Scientist: The target is cytosine deaminase, with this sequence: MDEFMQAAIAEAKQGRQEGGIPIGSVLIKDGKIVGRGHNKRVQDSDPVTHAEIDCLRNAGRIGSYRGTTLYSTLMPCYLCAGAVVQFGIKKVIAGESRTFPGAKEFMISHGVEVIDLNLDECEQMMSEFIQTNPELWNEDIGK

The starting design is an 89-residue minibinder: VEQALKNVAQTSKPMPENPGITQAQHRRAAQDKIRHLRKALRQAEAAGESAALKAKIRRLIRIARRLARARSAGERNALKREIVRVLDQ

Folding the sequences together gives this model.
């Protein structure tokens, strides 16, 4: 498994340990992690701080997103896909999209390379959370 | 204040610990809980909430400080159970 996806999974597991939604992300520039984060909806009472947004916030001002790759354990939603397109991030690697299809086609239509690894570990982690916390998950996806 | 306490309940559910989570990560999570509880206390004070509610929040802050210092899964889960018990009162 790609070490950067392993780092995103570690972020997701930390979020789960905190009682939150187990979605993690890392941002890679020049072969290094320049940002990492996980969903903070519950932890920070912040409905817009998805894993990707937390990751970008923690990366801070890095100048240019050219040449970066965003890893997420779950296919980014429209909120986070908007940030990907707006900032010119051209490559997204998702751990899975079976529990949530996200905004894959939106990103592709804006020139983003989107790779879905379809990892059982990522899917199982999300499926377990959804089964035990369905109302919290539904809130996060607007239902 | 109500939503803040619901969030604390969710983040204090006892659960099996992932061995990859470090002591520093556990401490930071507890420190974040303290920060949110202090904000909730200020909101309760500004809103003129009952003395009972403010005392409850202060008690939760004390338990969360102990959680930040806890060194084992057993100790952390015991403190989380205490937080949940206080929230249920």
């Amino acid at each position: 498994m790609d070490e950067f996806m392993q780092a995103a999974i570690a972020e997701a597991k930390q979020g789960r340990q905190e009682g939150g939604i187990p979605i993690g992300s890392v941002l890679i520039k020049d072969g290094k992690i320049v940002g990492r984060g996980h969903n903070k909806r519950v932890q920070d009472s912040d409905p817009v701080t998805h894993a990707e947004i937390d990751c970008l916030r923690n990366a801070g001002r890095i100048g240019s997103y050219r040449g970066t790759t965003l890893y997420s354990t779950l296919m980014p939603c429209y909120l986070c896909a908007g940030a990907v397109v707006q900032f010119g991030i051209k490559k997204v690697i998702a751990g899975e999209s079976r529990t949530f299809p996200g905004a894959k086609e939106f990103m592709i239509s804006h020139g983003v390379e989107v790779i879905d690894l379809n990892l059982d570990e990522c899917e199982q982690m999300m499926s377990e959370f959804i089964q035990t916390n369905p109302e919290l998950w539904n809130e996060d996806i607007g239902k | 204040v109500e939503q803040a306490l619901k969030n604390v309940a969710q983040t204090s559910k006892p659960m099996p610990e992932n061995p990859g989570i470090t002591q520093a990560q556990h401490r930071r999570a507890a420190q974040d809980k303290i920060r949110h509880l202090r904000k909730a206390l200020r909101q309760a004070e500004a809103a003129g909430e009952s003395a009972a509610l403010k005392a409850k929040i202060r008690r939760l802050i004390r338990i969360a400080r102990r959680l930040a210092r806890a060194r084992s899964a057993g100790e952390r889960n015991a403190l989380k159970r205490e937080i949940v018990r206080v929230l249920d009162q």

Where do they meet?

Colleague: The structures and binding outcomes here are all computed, and none is measured. On the binder's first helix, N7, Q10 and T11 reach target E18, G19, V42, Q43, S45, N133 and L136. In the following loop, M15, E17, N18 and I21 gather around target Q17, on a polar helix that also carries Q14 and R16. From the binder's second helix, Q25 meets target Q14, H26 meets target Q17, and H36 hydrogen-bonds to target Q43 and D44. Each step mutates the template, meaning the best design so far.

Scientist: E17K in the binder's loop: good idea or bad idea for binding?

Colleague: Bad idea; predicted binding drops sharply. The glutamate rests against target Q17, whereas the lysine variant cannot be placed reliably. Reversing the charge near target R16 may be unfavourable, though the contacts don't establish that.

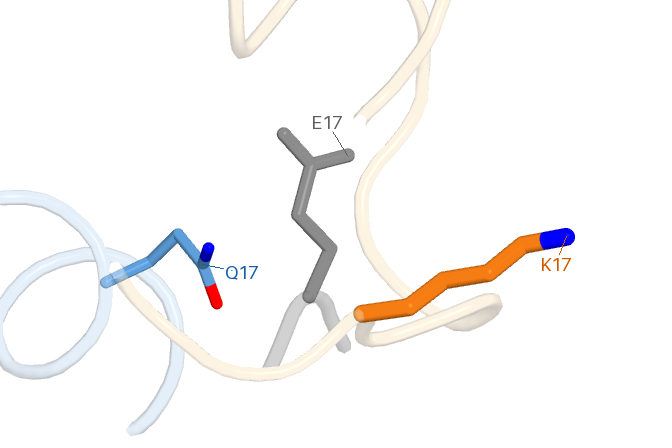
E17K beside target Q17, with the old side chain gray, the new one orange and target residues blue. The close-ups each come from a single predicted structure, whose polar contacts are dashed; a bond that most other predictions lack is treated as absent in the text.

Scientist: Is complex formation favoured or disfavoured by M15Y/N18D?

Colleague: Favoured in the prediction, and this becomes the template. Binder M15 lay against target R16 and Q17, while the tyrosine leans on R16 alone. Binder D18 keeps the backbone hydrogen bond to target Q17. An aromatic ring or an added negative charge could each suit the arginine, so neither mutation gets sole credit.

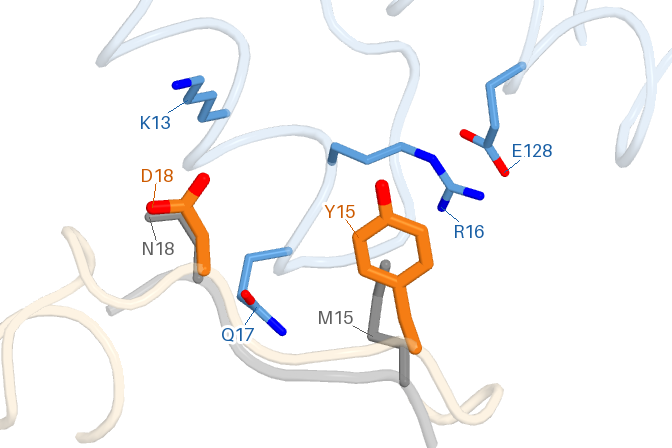
M15Y/N18D with target K13, R16, Q17 and E128.

Scientist: Label T11A/D18N as gain, loss or neutral for binding.

Colleague: A predicted loss. Binder T11 sat against target E18, but alanine only grazes E18, G19 and V42. Binder N18 keeps its backbone bond. Elsewhere, binder Y15 picks up target Q17, and target D44 trades its hydrogen bond with H36 for a salt bridge with binder R35. Looser packing at position 11 is a plausible cause, but it isn't isolated.

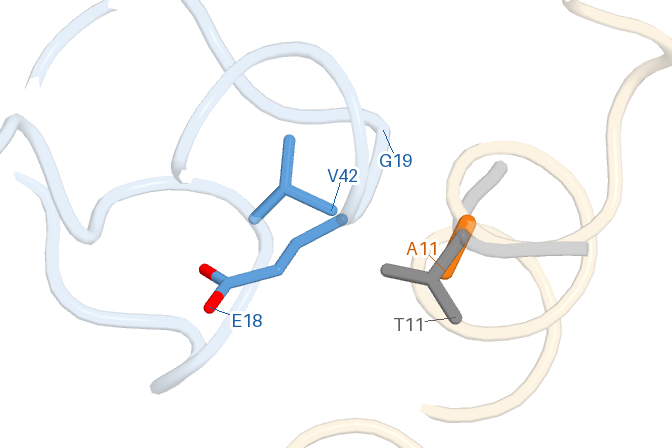
T11A with target E18, G19 and V42.

Scientist: Does E17R push affinity up or down?

Colleague: Down, and far down, in the model. The glutamate's contact with target Q17 gives way to a complex with no dependable arrangement. Arginine fares like lysine, suggesting that a long side chain cannot stand in for the acid.

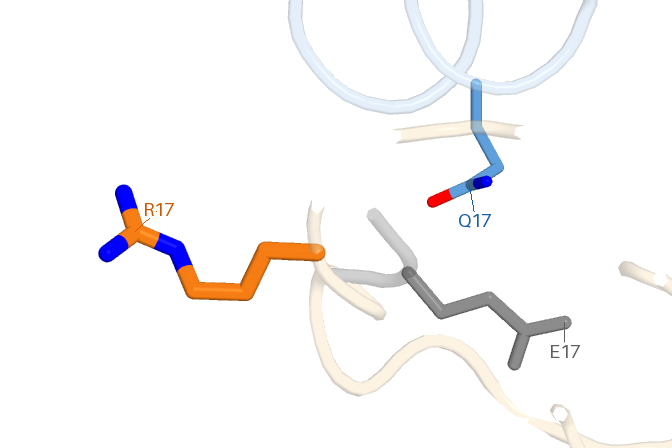
E17R laid onto the template's pose, beside target Q17.

Scientist: How does Q10R alter the interaction?

Colleague: The computed interaction is greatly diminished. On the first helix, Q10 hydrogen-bonds to target N133 and the G19 backbone while nestling against V42 and L136. Arginine retains only L136, and binder H36 loses its bond to target D44. The site seems to suit glutamine's size and its amide, which can both donate and accept hydrogen bonds.

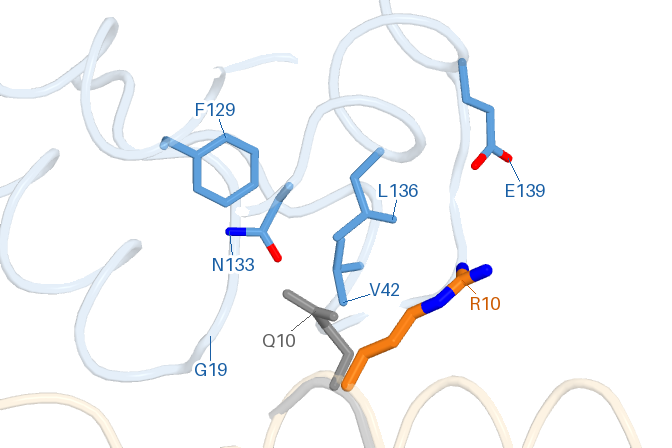
Q10R with target G19, V42, F129, N133 and L136.

Scientist: Is R35N, on the second helix, a good idea or a bad one?

Colleague: Neither, really. Predicted binding holds about steady, and the template stays. The arginine only brushes target D44 and asparagine makes no lasting contact, so there is probably little to lose.

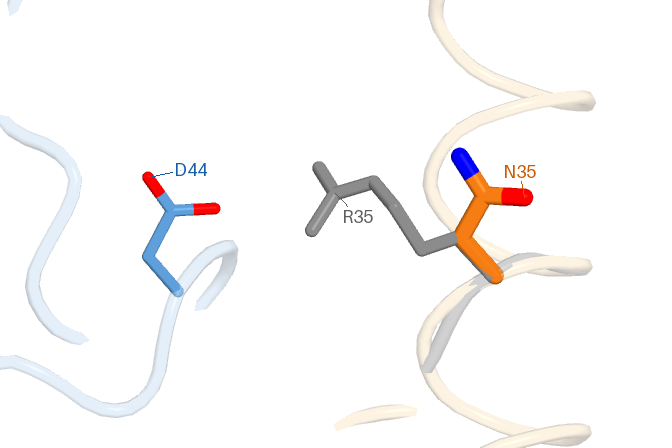
R35N near target D44.

Scientist: Does N7Q/Y15W favour or disfavour the complex?

Colleague: It is predicted to disfavour it strongly. Binder N7 touches target V42 and hydrogen-bonds to S45, while binder Y15 lies on target R16. With both enlarged, no convincing pose emerges. Either might outgrow its place despite keeping similar chemistry.

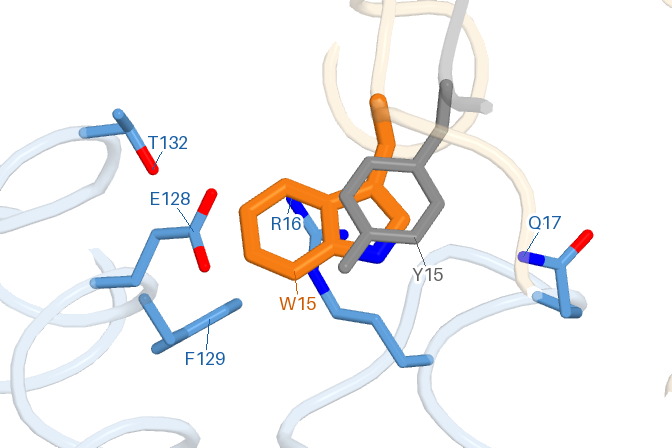
Y15W with target R16, Q17, E128, F129 and T132.

Scientist: Gain, loss or neutral for Y15E?

Colleague: A large computed loss. Glutamate might seem a natural partner for target R16, but replacing the ring that lies there leaves the binder without a reliable placement. I infer that packing against the arginine matters more here than an opposite charge.

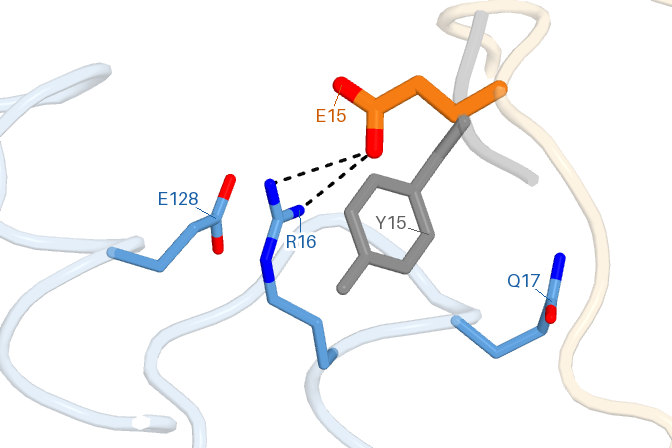
Y15E with target R16, Q17 and E128.

Scientist: Which way does D18Y move affinity?

Colleague: Up, by prediction, so Y18 joins Y15 in the template. The backbone bond to target Q17 survives, and the new ring lies across target K13, R16 and Q17. Binder Y15 also gains a hydrogen bond to target E128. Long polar side chains have hydrocarbon stems, which probably give the ring a surface to cover.

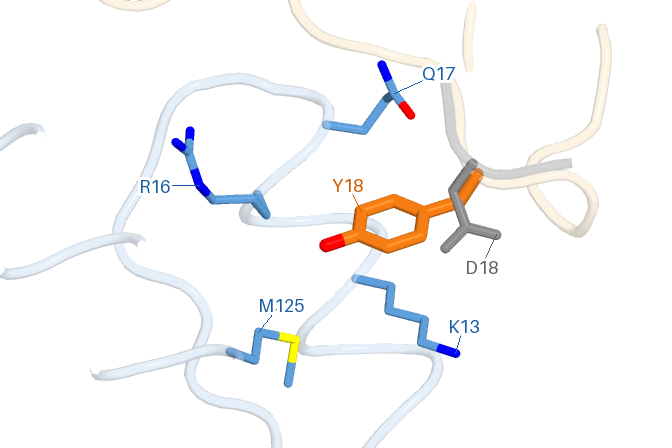
D18Y with target K13, R16, Q17 and M125.

Scientist: State what Q25L does to the interaction.

Colleague: It is much diminished in the model. Binder Q25 both touches and hydrogen-bonds to target Q14, and leucine keeps only the touch. Binder R35 gains a salt bridge to target D44, and H36 replaces T11 in packing against target Q43. Those shifts apparently cannot repay the missing hydrogen bond.

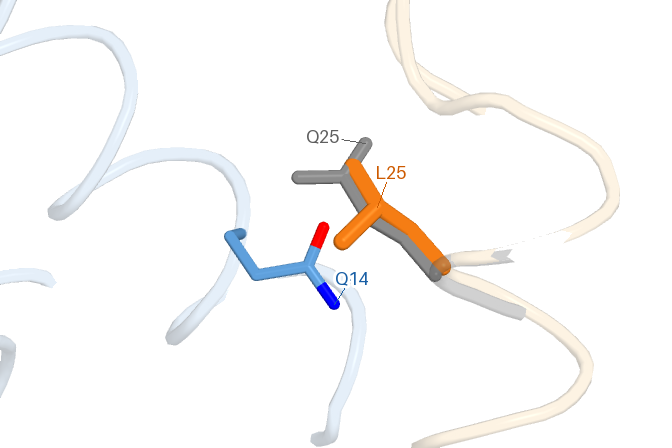
Q25L beside target Q14.

Scientist: N7S/Y18R: good idea or bad?

Colleague: Bad idea; expected binding falls steeply, with no trustworthy pose. Serine may be too short to bridge target V42 and S45, and arginine puts a positive charge where the ring covered target K13 and R16. Either could be responsible.

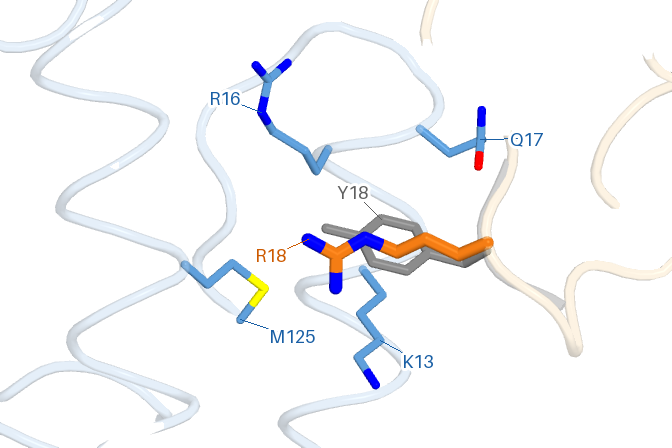
Y18R laid onto the template's pose, with target K13, R16, Q17 and M125.

Scientist: Is the complex favoured or disfavoured by Q10V/A29K?

Colleague: Heavily disfavoured, as modelled, and its geometry is uncertain. Valine cannot supply the glutamine's hydrogen bonds to target G19 and N133. On the binder's second helix, A29 only skims target E18, and whether lysine pairs with that acid or crowds it is unresolved.

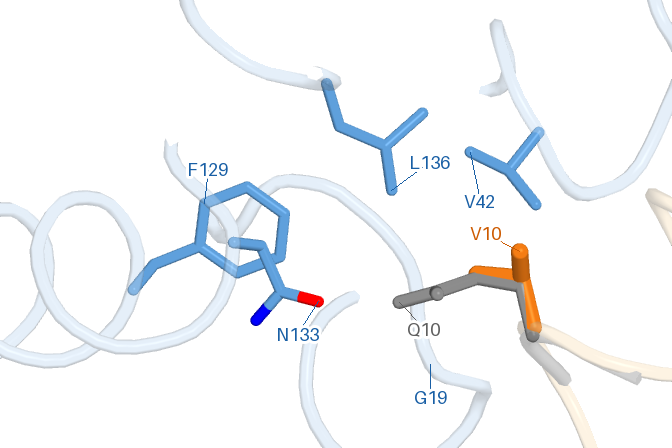
Q10V laid onto the template's pose, with target G19, V42, F129, N133 and L136.

Scientist: How would you label N7D/T11E?

Colleague: A large predicted loss. Binder D7 still bonds to target S45 but leaves V42, while position 11 shifts from target E18 and Q43 to V42. Binder Y18 stops packing against target Q17, and H36 loses its bond to target D44. The added acids may be repelled by target E18 and D44.

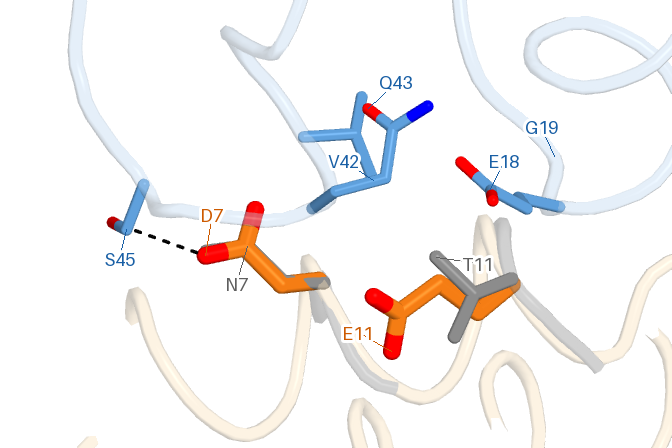
N7D/T11E with target E18, G19, V42, Q43 and S45.

Scientist: Does Q25W send affinity up or down?

Colleague: Down, the prediction says. Tryptophan spreads over target Q14, Q17 and E18 but gives up the hydrogen bond to Q14, and binder T11 loses target Q43. As with leucine, packing seems a poor substitute for that bond, though the broader ring may soften the cost.

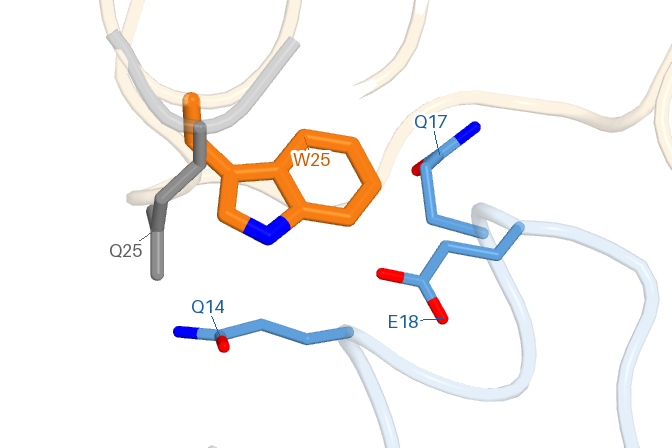
Q25W with target Q14, Q17 and E18.

Scientist: How does T11M/E17V change the interaction?

Colleague: The modelled interaction is severely weakened. Methionine exchanges target E18 and Q43 for V42, and valine scarcely reaches target Q17. Binder P16 gains contacts with target Q17 and E128, but Y18 and Y15 lose their hydrogen bonds to them. Binder I21 leaves target Q14, and binder D32 comes near the like-charged target E18. This suggests a wider shift that either mutation could cause.

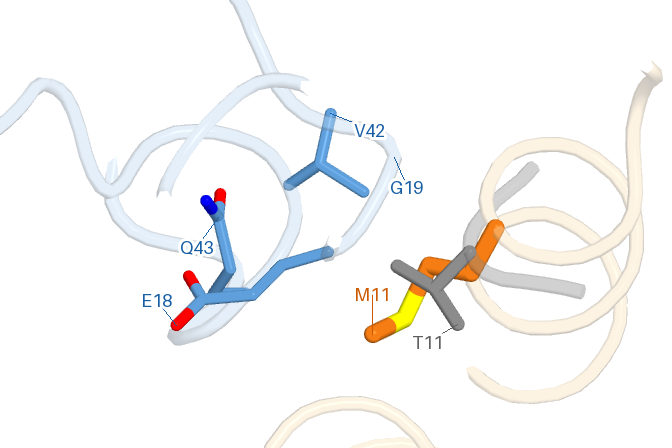
T11M with target E18, G19, V42 and Q43.

Scientist: Is Y15L/Y18N a good idea for binding or a bad one?

Colleague: A bad one; computed binding drops a long way. Leucine still meets target R16 but cannot hydrogen-bond to E128. Asparagine keeps the backbone bond to target Q17 without covering K13, R16 and Q17. The tyrosines appear to be valuable, though this step doesn't separate their shares.

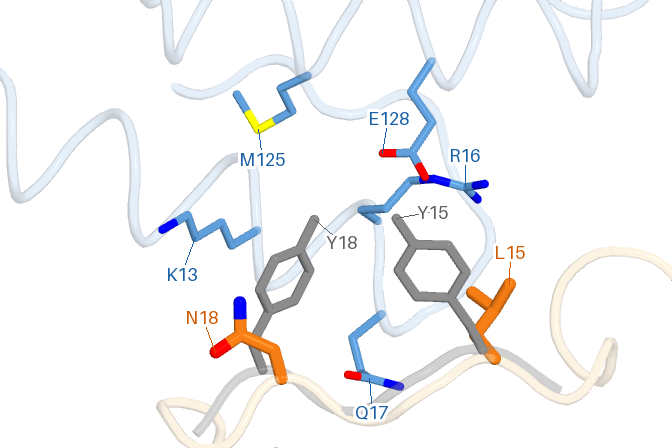
Y15L/Y18N with target K13, R16, Q17, M125 and E128.

Scientist: Does Q10R/E17A favour or disfavour complex formation?

Colleague: It strongly disfavours it in the prediction, leaving no credible pose. The binder gives up both the amide that bonds to target G19 and N133 and the glutamate beside target Q17. Q10R is already costly alone, so this says little about alanine.

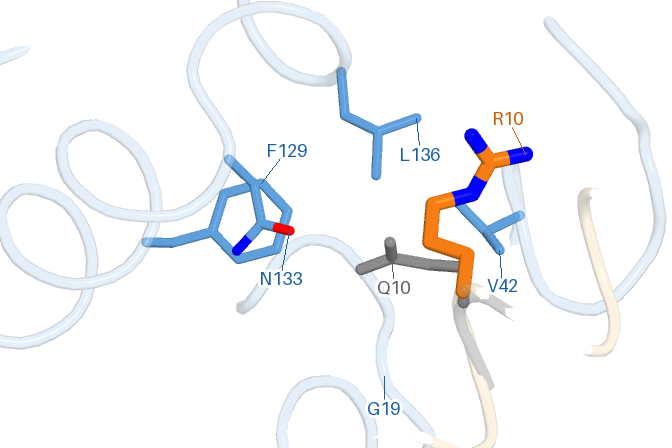
Q10R laid onto the template's pose, with target G19, V42, F129, N133 and L136.

Scientist: Is E17Q/I21E a gain, a loss or neutral?

Colleague: A large loss, as computed. Binder position 17 no longer holds a steady contact, and position 21 keeps target Q17 but loses Q14. Binder N7 switches its bond from target S45 to the V42 backbone, and Q10 loses target G19 and V42, although binder T11 and P16 pick up target G19 and E128 respectively. Moving the charge along the loop may unseat the first helix, but the contacts don't show how.

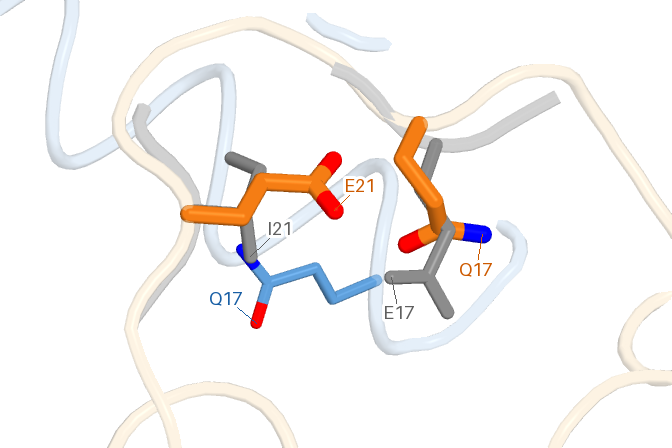
E17Q/I21E beside target Q17, with the old binder laid onto the new pose.

Scientist: Which design is best overall?

Colleague: The one carrying M15Y/N18Y, reached through M15Y/N18D and then D18Y. It is predicted to bind far better than the start, with a confidently modelled interface. Its sequence is: VEQALKNVAQTSKPYPEYPGITQAQHRRAAQDKIRHLRKALRQAEAAGESAALKAKIRRLIRIARRLARARSAGERNALKREIVRVLDQ

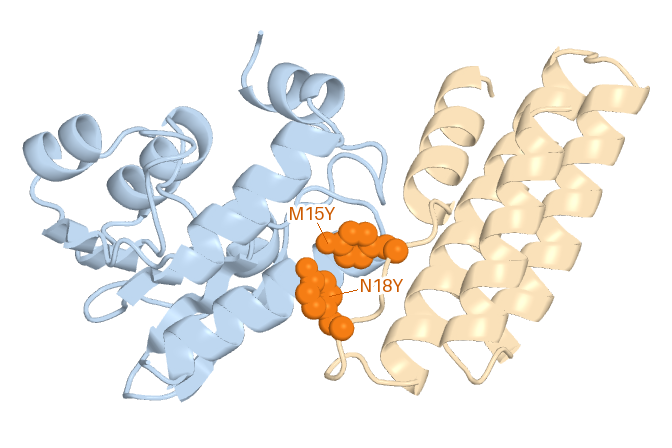
The whole final complex, with the target pale blue, the binder pale orange and side chains that differ from the start as orange spheres.

Scientist: So what does this target want from a binder?

Colleague: The predictions favour tyrosines in the binder's loop, lying over the target's long polar side chains. Y18 covers target K13, R16 and Q17, and its benefit is isolated by a single mutation. Y15 rests on target R16 and hydrogen-bonds to E128. They also favour keeping glutamate at binder position 17, although its modest contact doesn't explain why.

On the binder's helices, they favour glutamine at 10 for target G19 and N133, and at 25 for target Q14. Binder N7, T11 and I21 look worth keeping as a short amide, a small polar residue and a hydrophobic one, though that evidence comes from paired mutations. Binder H26 and H36 contribute contacts but are never varied, while R35 tolerates asparagine.

The predictions argue against positive charge at binder positions 10 and 17, an acid at 15, and trading the hydrogen bond at 25 for hydrophobic bulk. Less certainly, they also discourage acids at 7, 11 and 21.